Our target was large ribosomal subunit protein uL16 from Orientia tsutsugamushi.

Target sequence: MLSPKKQKYRKAQKGRVASKAKAGTMIAFGEFGLKSLDSCRITSRQIEAARRAAVRCMKRQGKFWINIFPSIPVSKKPTEVRMGKGKGATEFFAARVAVGRILFELDGVSEGIAIKALELAGAKLPVRTKIVKRYE

Starting minibinder sequence: SILEENIDFLQTLIDQSESMLEFIQRKAREEYIDDEKKMAEALALIAFYIKLIKQLKEKKRQLEEELAEARRQ

Backbone model:
Amino acid sequence: MLSPKKQKYRKAQKGRVASKAKAGTMIAFGEFGLKSLDSCRITSRQIEAARRAAVRCMKRQGKFWINIFPSIPVSKKPTEVRMGKGKGATEFFAARVAVGRILFELDGVSEGIAIKALELAGAKLPVRTKIVKRYE
Amino acid sequence: SILEENIDFLQTLIDQSESMLEFIQRKAREEYIDDEKKMAEALALIAFYIKLIKQLKEKKRQLEEELAEARRQ
Repeated sequence: MLSPKKQKYRKAQKGRVASKAKAGTMIAFGEFGLKSLDSCRITSRQIEAARRAAVRCMKRQGKFWINIFPSIPVSKKPTEVRMGKGKGATEFFAARVAVGRILFELDGVSEGIAIKALELAGAKLPVRTKIVKRYE
Repeated sequence: SILEENIDFLQTLIDQSESMLEFIQRKAREEYIDDEKKMAEALALIAFYIKLIKQLKEKKRQLEEELAEARRQ
């Protein structure tokens, strides 16, 4: 019969993986994600278009979520120069994204559907994107 | 108007965040109860979404007041 195999001692090398988690550059919860390859501002209209395209592709199965959130304080100019009272037009919300940022995540559908949904979502955005898979 | 569109976008974010919060809570209860690491990650996300939803609702309320004031002229 065989000898014992398990070594009791080994030197564990501390990697950077646990010492600094980069928020928004790794899939946090889903099985698949859409990663940005460019740095850009993405408007609320673009985020919504991408979400709608992906959700339609998934036929409301599984879960899809936005992983980028526009700054809540918007640049509002109190524009009182107008024909009437009240505030004039303001800016649309936008999110700044860096290279490598995970834009969307999804779970609960087959790989084929997930890839298609994320491709359609990426087509609505002004940046190049890459589909990534959660390491298991 | 832009103000109306911003209010609608905030509502979309609120709805999606509330749906995601419910989903994470359910998944944690059903799938992660025996996995301390995944449970801890889920609890952190739950806390994040609770705070985010609160902030989004307050901002939406502010914009709705601005819209109402503009319409009163």

Every structure and outcome here came from computer prediction, with nothing measured at the bench.

## Candidate 1

We began with L52P and K59A in the binder's second helix, where L52 had rested on the target's F69 and K59 on its I72. Predicted binding was weaker, and the binder could not be placed reliably. Proline may have disrupted the helix, though alanine also left less to reach I72. The starting design remained the template, our best so far.

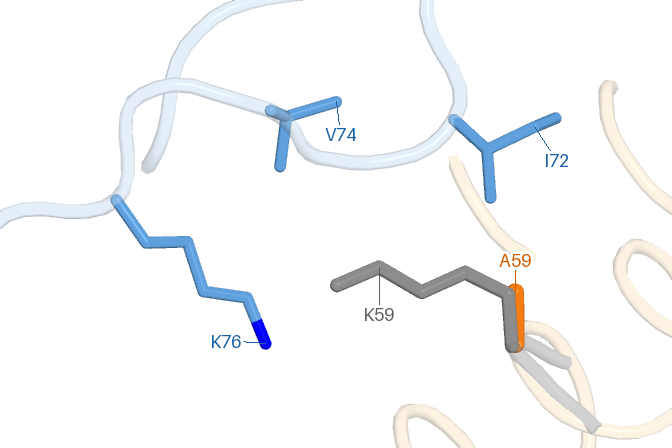
K59A laid onto the template's pose, with the old side chain gray, the new one orange, and target residues I72, V74 and K76 blue. Here and below, any dashes link polar atoms that lie close in one sampled model; the text follows the consensus of the predictions, so the two can differ.

## Candidate 2

Next came F9D, F23R and K59R. On the target, F9 had touched S44 and P70, F23 had touched F29, and K59 had touched I72. This gave much weaker predicted binding and no trustworthy pose. Trading two aromatic rings for charges probably sacrificed hydrophobic packing.

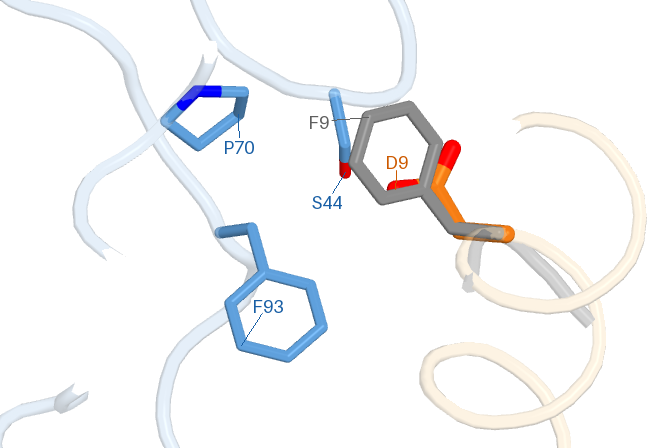
F9D laid onto the template's pose, beside target S44, P70 and F93.

## Candidate 3

M20A shortened a side chain lying against the target's F29 and W65, while E66D altered one with no steady partner. Predicted binding was much stronger, and this became the template. A20 kept only F29, and D66 still had no steady contact. Elsewhere, binder L13 reached target P70 and binder Y49 reached F29. Perhaps the helices settled better, but neither change was tested alone.

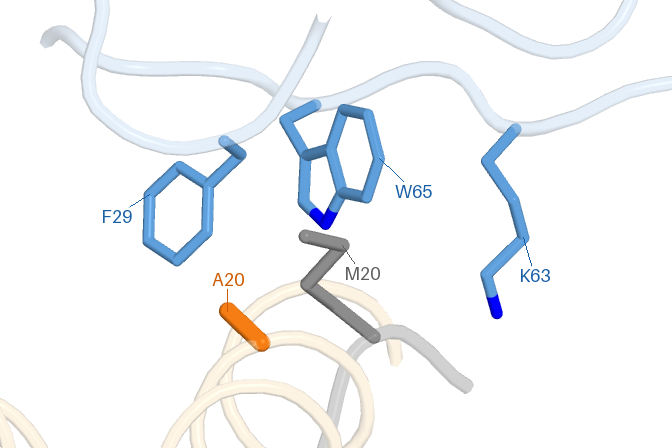
M20A with target F29, K63 and W65.

## Candidate 4

Along the first helix came T12H, Q16S and A20K, at positions that had touched the target's R51, I66 and F29, respectively. The trio strengthened predicted binding and was carried forward. H12 hydrogen-bonded to target E48 and R51, and both S16 and K20 to the backbone of I66. K20 also bonded to target N67 and lay against F29 and W65. These polar contacts plausibly outweighed two lost aromatic ones, binder F23 with W65 and binder F48 with target F69.

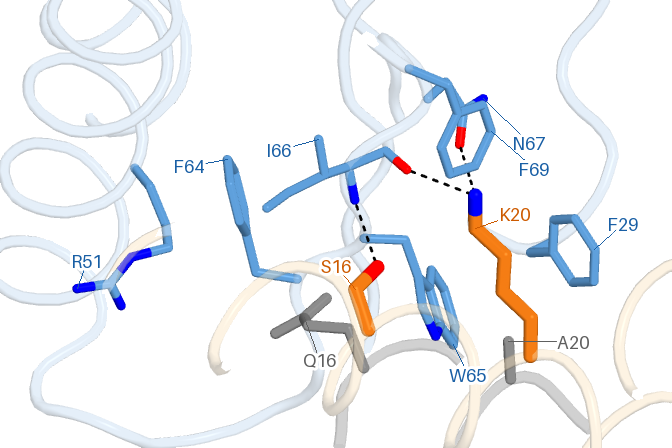
A20K and Q16S among target F29, R51, F64, W65, I66, N67 and F69.

## Candidate 5

Here we had F9H, H12E and S19F. F9 had sat among the target's S44, I47, P70 and F93, H12 had bonded to its E48 and R51, and S19 to its W65. Binding was predicted to be far weaker, with no dependable pose. A more polar ring, an acid near E48 or a lost hydroxyl could each have contributed.

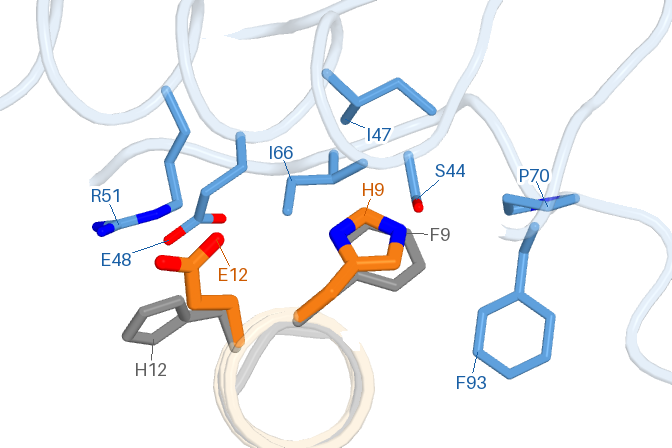
F9H and H12E laid onto the template's pose, with target S44, I47, E48, R51, I66, P70 and F93.

## Candidate 6

F9H returned with F23R and Q62F. F9 had occupied that same pocket, F23 had leaned on target F29, and Q62 had lacked a steady partner. Much weaker predicted binding followed. The binder adopted a different pose, with none of the new residues steadily touching the target, suggesting that one or both phenylalanines had anchored it.

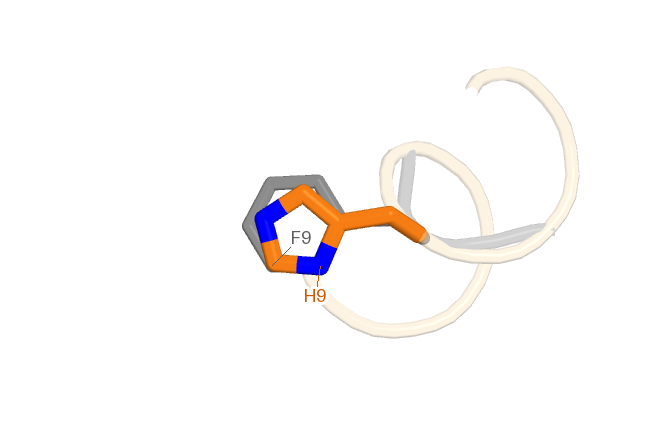
F9H with the old binder laid onto the new pose and no target residue near enough to draw.

## Candidate 7

H12W and K59Q replaced the histidine bonded to target E48 and R51 and the lysine lying across target I72 and F93. Predicted binding weakened sharply, and the pose was uncertain. Tryptophan may have been too bulky beside that charged pair, though glutamine could have shared the blame.

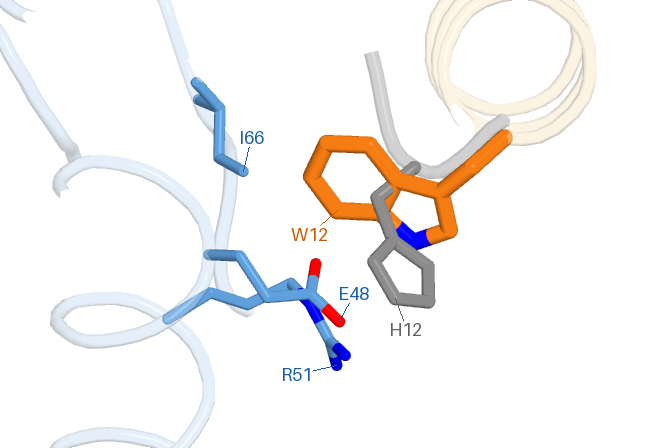
H12W with target E48, R51 and I66.

## Candidate 8

What about H12N, S16N and K59L? H12 had engaged the target's E48 and R51, S16 its I66, and K59 its I72 and F93. The answer was weaker predicted binding. In a shifted pose, N12 held only E48 and L59 only F93, while N16 kept the backbone bond and added target W65. Losing R51 and I72 may have mattered.

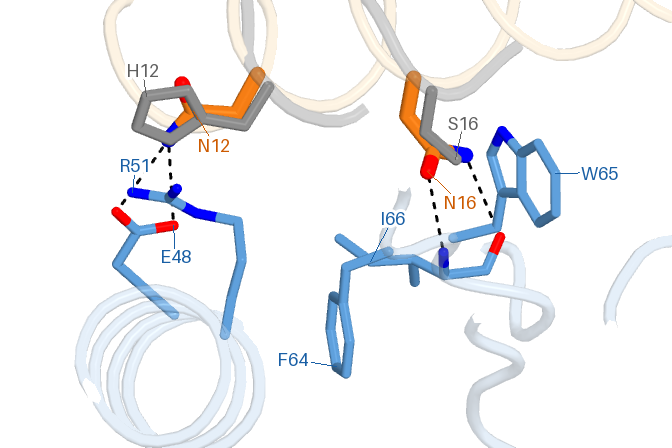
S16N and H12N with target E48, R51, F64, W65 and I66.

## Candidate 9

This candidate combined N6L, H12N and L63I. N6 had bonded to the target backbone at G88 and E91, H12 to target E48 and R51, and L63 had touched target G88 and F93. Modelled binding was far weaker. The binder shifted, and all three positions lost steady contact. Leucine's inability to make asparagine's side-chain hydrogen bonds was one plausible cause.

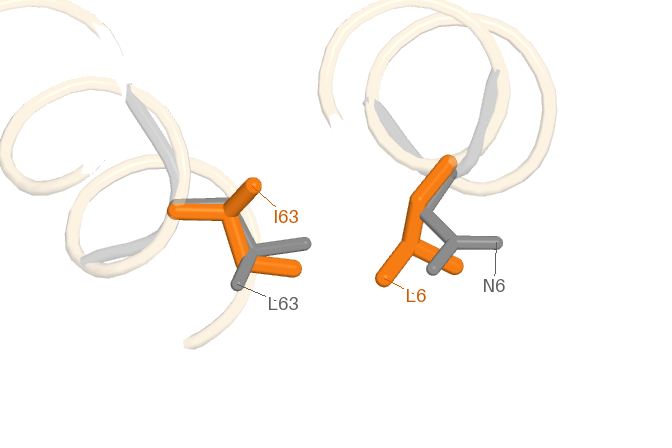
N6L and L63I with the old binder laid onto the new pose and no target residue within drawing range.

## Candidate 10

L10Y and L63I changed two leucines that had met the target's F93, with L63 also touching its G88. Predicted binding came out weaker. Both replacements still reached F93, but the pose moved: binder F9 lost F93, and binder N6 lost its bond to G88. The new shapes may have displaced their neighbours.

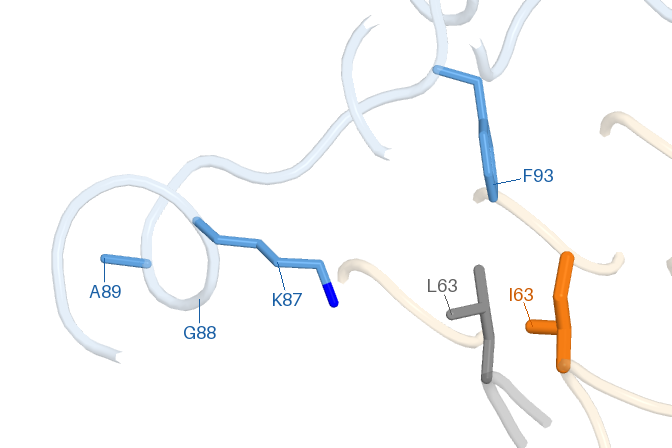
L63I with target K87, G88, A89 and F93.

## Candidate 11

Then came N6L, L13W and S16Y. N6 and S16 had bonded to the target's backbone, and L13 had rested on its I66 and F69. The prediction was for much weaker binding. Both new rings found contacts around I66 and F69, but L6 kept only target F93, and binder E5 lost its salt bridge to target R45. Extra bulk and missing hydrogen bonds probably moved the helix out of place.

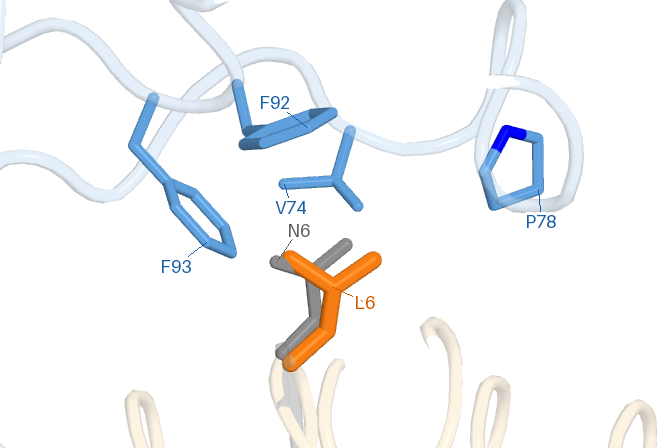
N6L with the old binder laid onto the new pose, near target V74, P78, F92 and F93.

## Candidate 12

K20Y and F23N altered two neighbours of the target's F29; K20 had also engaged its W65, I66 and N67. Together they greatly weakened predicted binding. Y20 hydrogen-bonded to target E105 instead of I66 and N67, and the pose shifted. Both new residues touched F29, but binder Y49 no longer did, hinting at poorer hydrophobic cover for that ring.

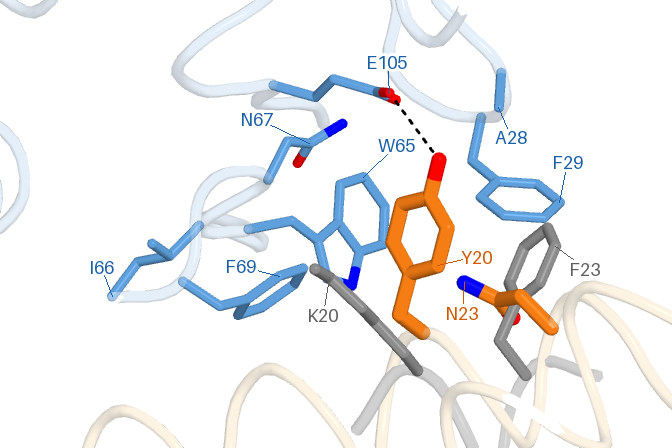
K20Y and F23N with target A28, F29, W65, I66, N67, F69 and E105.

## Candidate 13

The next pair was S19V and L56M. S19 had hydrogen-bonded to target W65, whereas L56 had only grazed target I72. Computed binding was much weaker, and no convincing pose emerged. Valine's lack of a hydroxyl offered one explanation, although methionine could not be cleared.

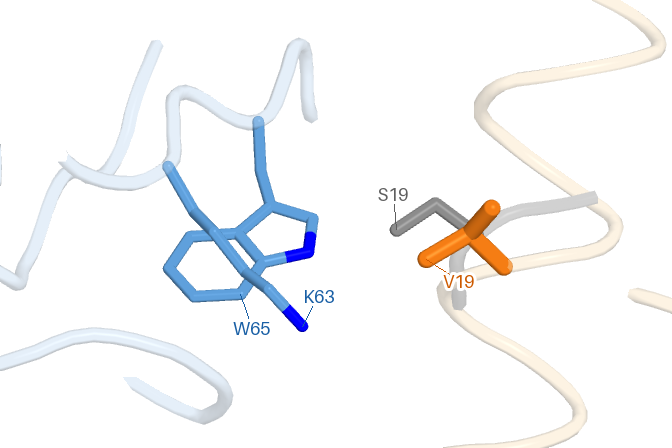
S19V with target K63 and W65.

## Candidate 14

We moved on to F23M, K59R and D66L. F23 had touched the target's F29, K59 its I72 and F93, and D66 had just brushed its A89. Predicted binding was essentially unchanged. M23 covered target F29 and W65, R59 kept I72 and bonded to the target backbone at P73, and L66 made only glancing contact. Methionine and arginine apparently preserved enough of the old chemistry. The template stayed as it was.

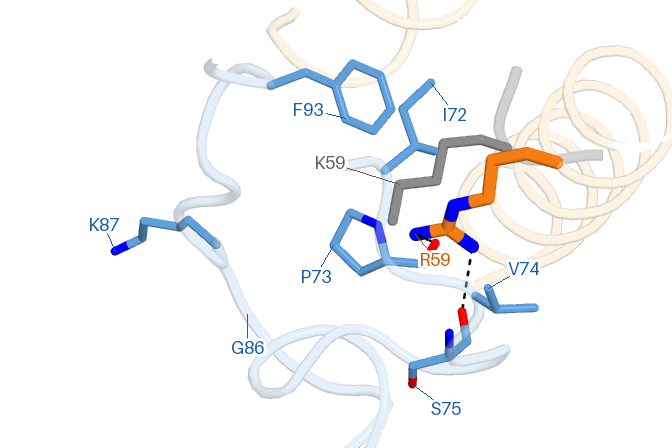
K59R with target I72, P73, V74, S75, G86, K87 and F93.

## Candidate 15

F9W and I24Y enlarged two residues, the first lodged among target S44, I47, P70 and F93, the second against target F29. Far weaker predicted binding resulted, without a reliable pose. The pocket may have suited phenylalanine in both size and hydrophobicity, although position 9 never changed alone.

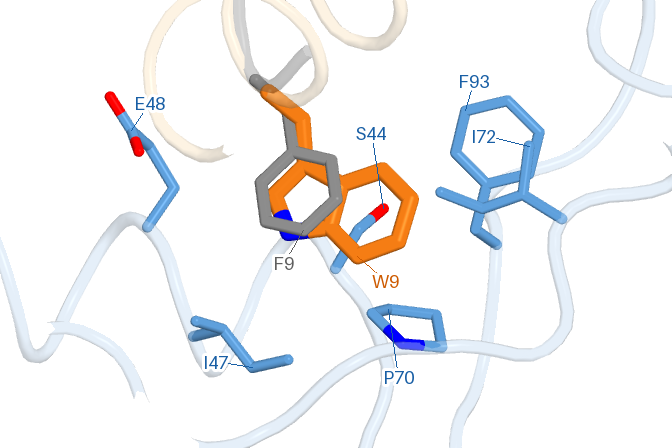
F9W laid onto the template's pose, with target S44, I47, E48, P70, I72 and F93.

## Candidate 16

E5Q and H12E rearranged charges. E5 had formed a salt bridge with the target's R45 and touched its F92, while H12 had bonded to its E48 and R51. Binding weakened in the prediction. Q5 kept F92 but lost the bridge, and E12 paired with R51 while sitting near the negative E48. The new attraction seemingly failed to offset the lost bridge and added repulsion.

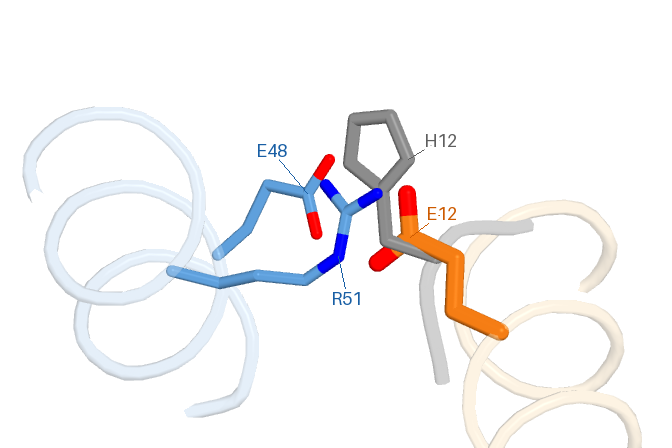
H12E with target E48 and R51.

## Candidate 17

N6P, H12N and K20Q each changed a hydrogen-bonding residue. Their target partners had been G88 and E91 for N6, E48 and R51 for H12, and I66 and N67 for K20. Predicted binding became much weaker, leaving the placement unresolved. Proline was a reasonable suspect, since it removed the amide side chain and could have distorted the helix.

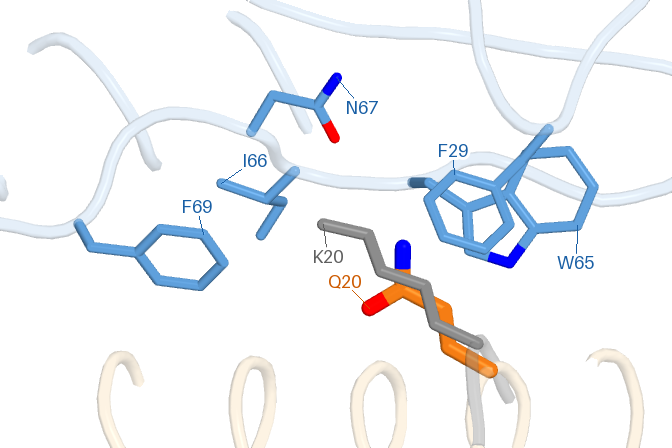
K20Q laid onto the template's pose, with target F29, W65, I66, N67 and F69.

## Candidate 18

Here H12N joined K20A and L52Y. H12 had bonded to the target's E48 and R51, K20 had met its F29, W65, I66 and N67, and L52 had touched its F69. Predicted binding was stronger, making this the new template. N12 bonded to E48 and lay against R51, while A20 kept only F29. Y52 spanned target F69 and I72 and bonded to the backbone of P70, as binder F48 and L56 settled onto F69 and I72, respectively. Tyrosine's ring and hydroxyl plausibly suited this loop, but no candidate isolated its effect.

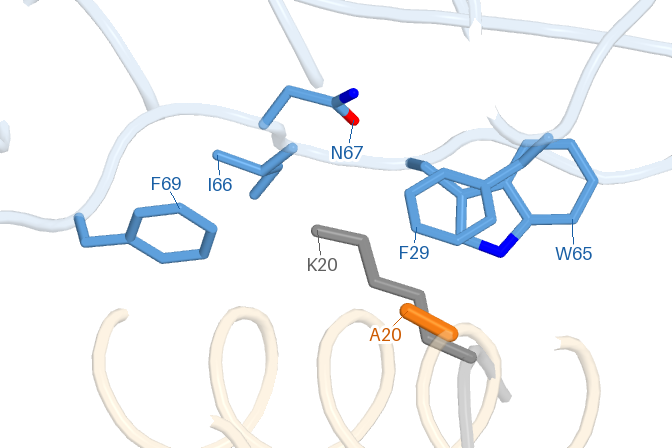
K20A with target F29, W65, I66, N67 and F69.

## What the predictions favored

Candidate 18 was the best overall, with much stronger predicted binding than the start. It carried T12N, Q16S, M20A, L52Y and E66D.

Final sequence: SILEENIDFLQNLIDSSESALEFIQRKAREEYIDDEKKMAEALALIAFYIKYIKQLKEKKRQLEEDLAEARRQ

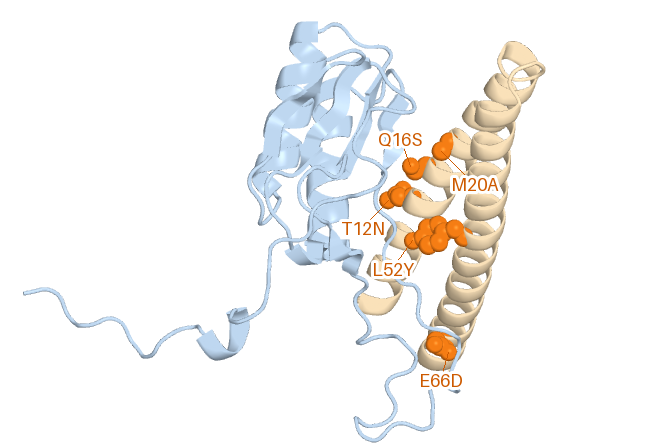
The final complex, with the target pale blue, the binder pale orange, and side chains that differ from the start as orange spheres.

So what did this target want? Because changes came in groups, the lessons were inferences. The predictions favored a hydrophobic face on the first helix: phenylalanine at 9 in the pocket around target I47, P70 and F93, with leucines at 10 and 13 alongside. Binder positions 23, 24 and 49 covered target F29 with nonpolar or aromatic side chains, and alanine sufficed at 20.

Around that face, they favored well-placed polar groups: glutamate at 5 for the target's R45, asparagine at 6 and serine at 16 for its backbone, asparagine or histidine at 12 for its E48 and R51, and serine at 19 for its W65. On the second helix, they favored F48, Y52 and L56 against the target's F69 and I72, and a long, positive side chain at 59, where lysine finally formed a salt bridge with target E91.

They disfavored candidates that put proline in a helix, replaced F9, made position 23 polar, stripped hydrogen-bonding groups from 6 or 19, placed an acid beside target E48, or crowded the first helix with larger rings.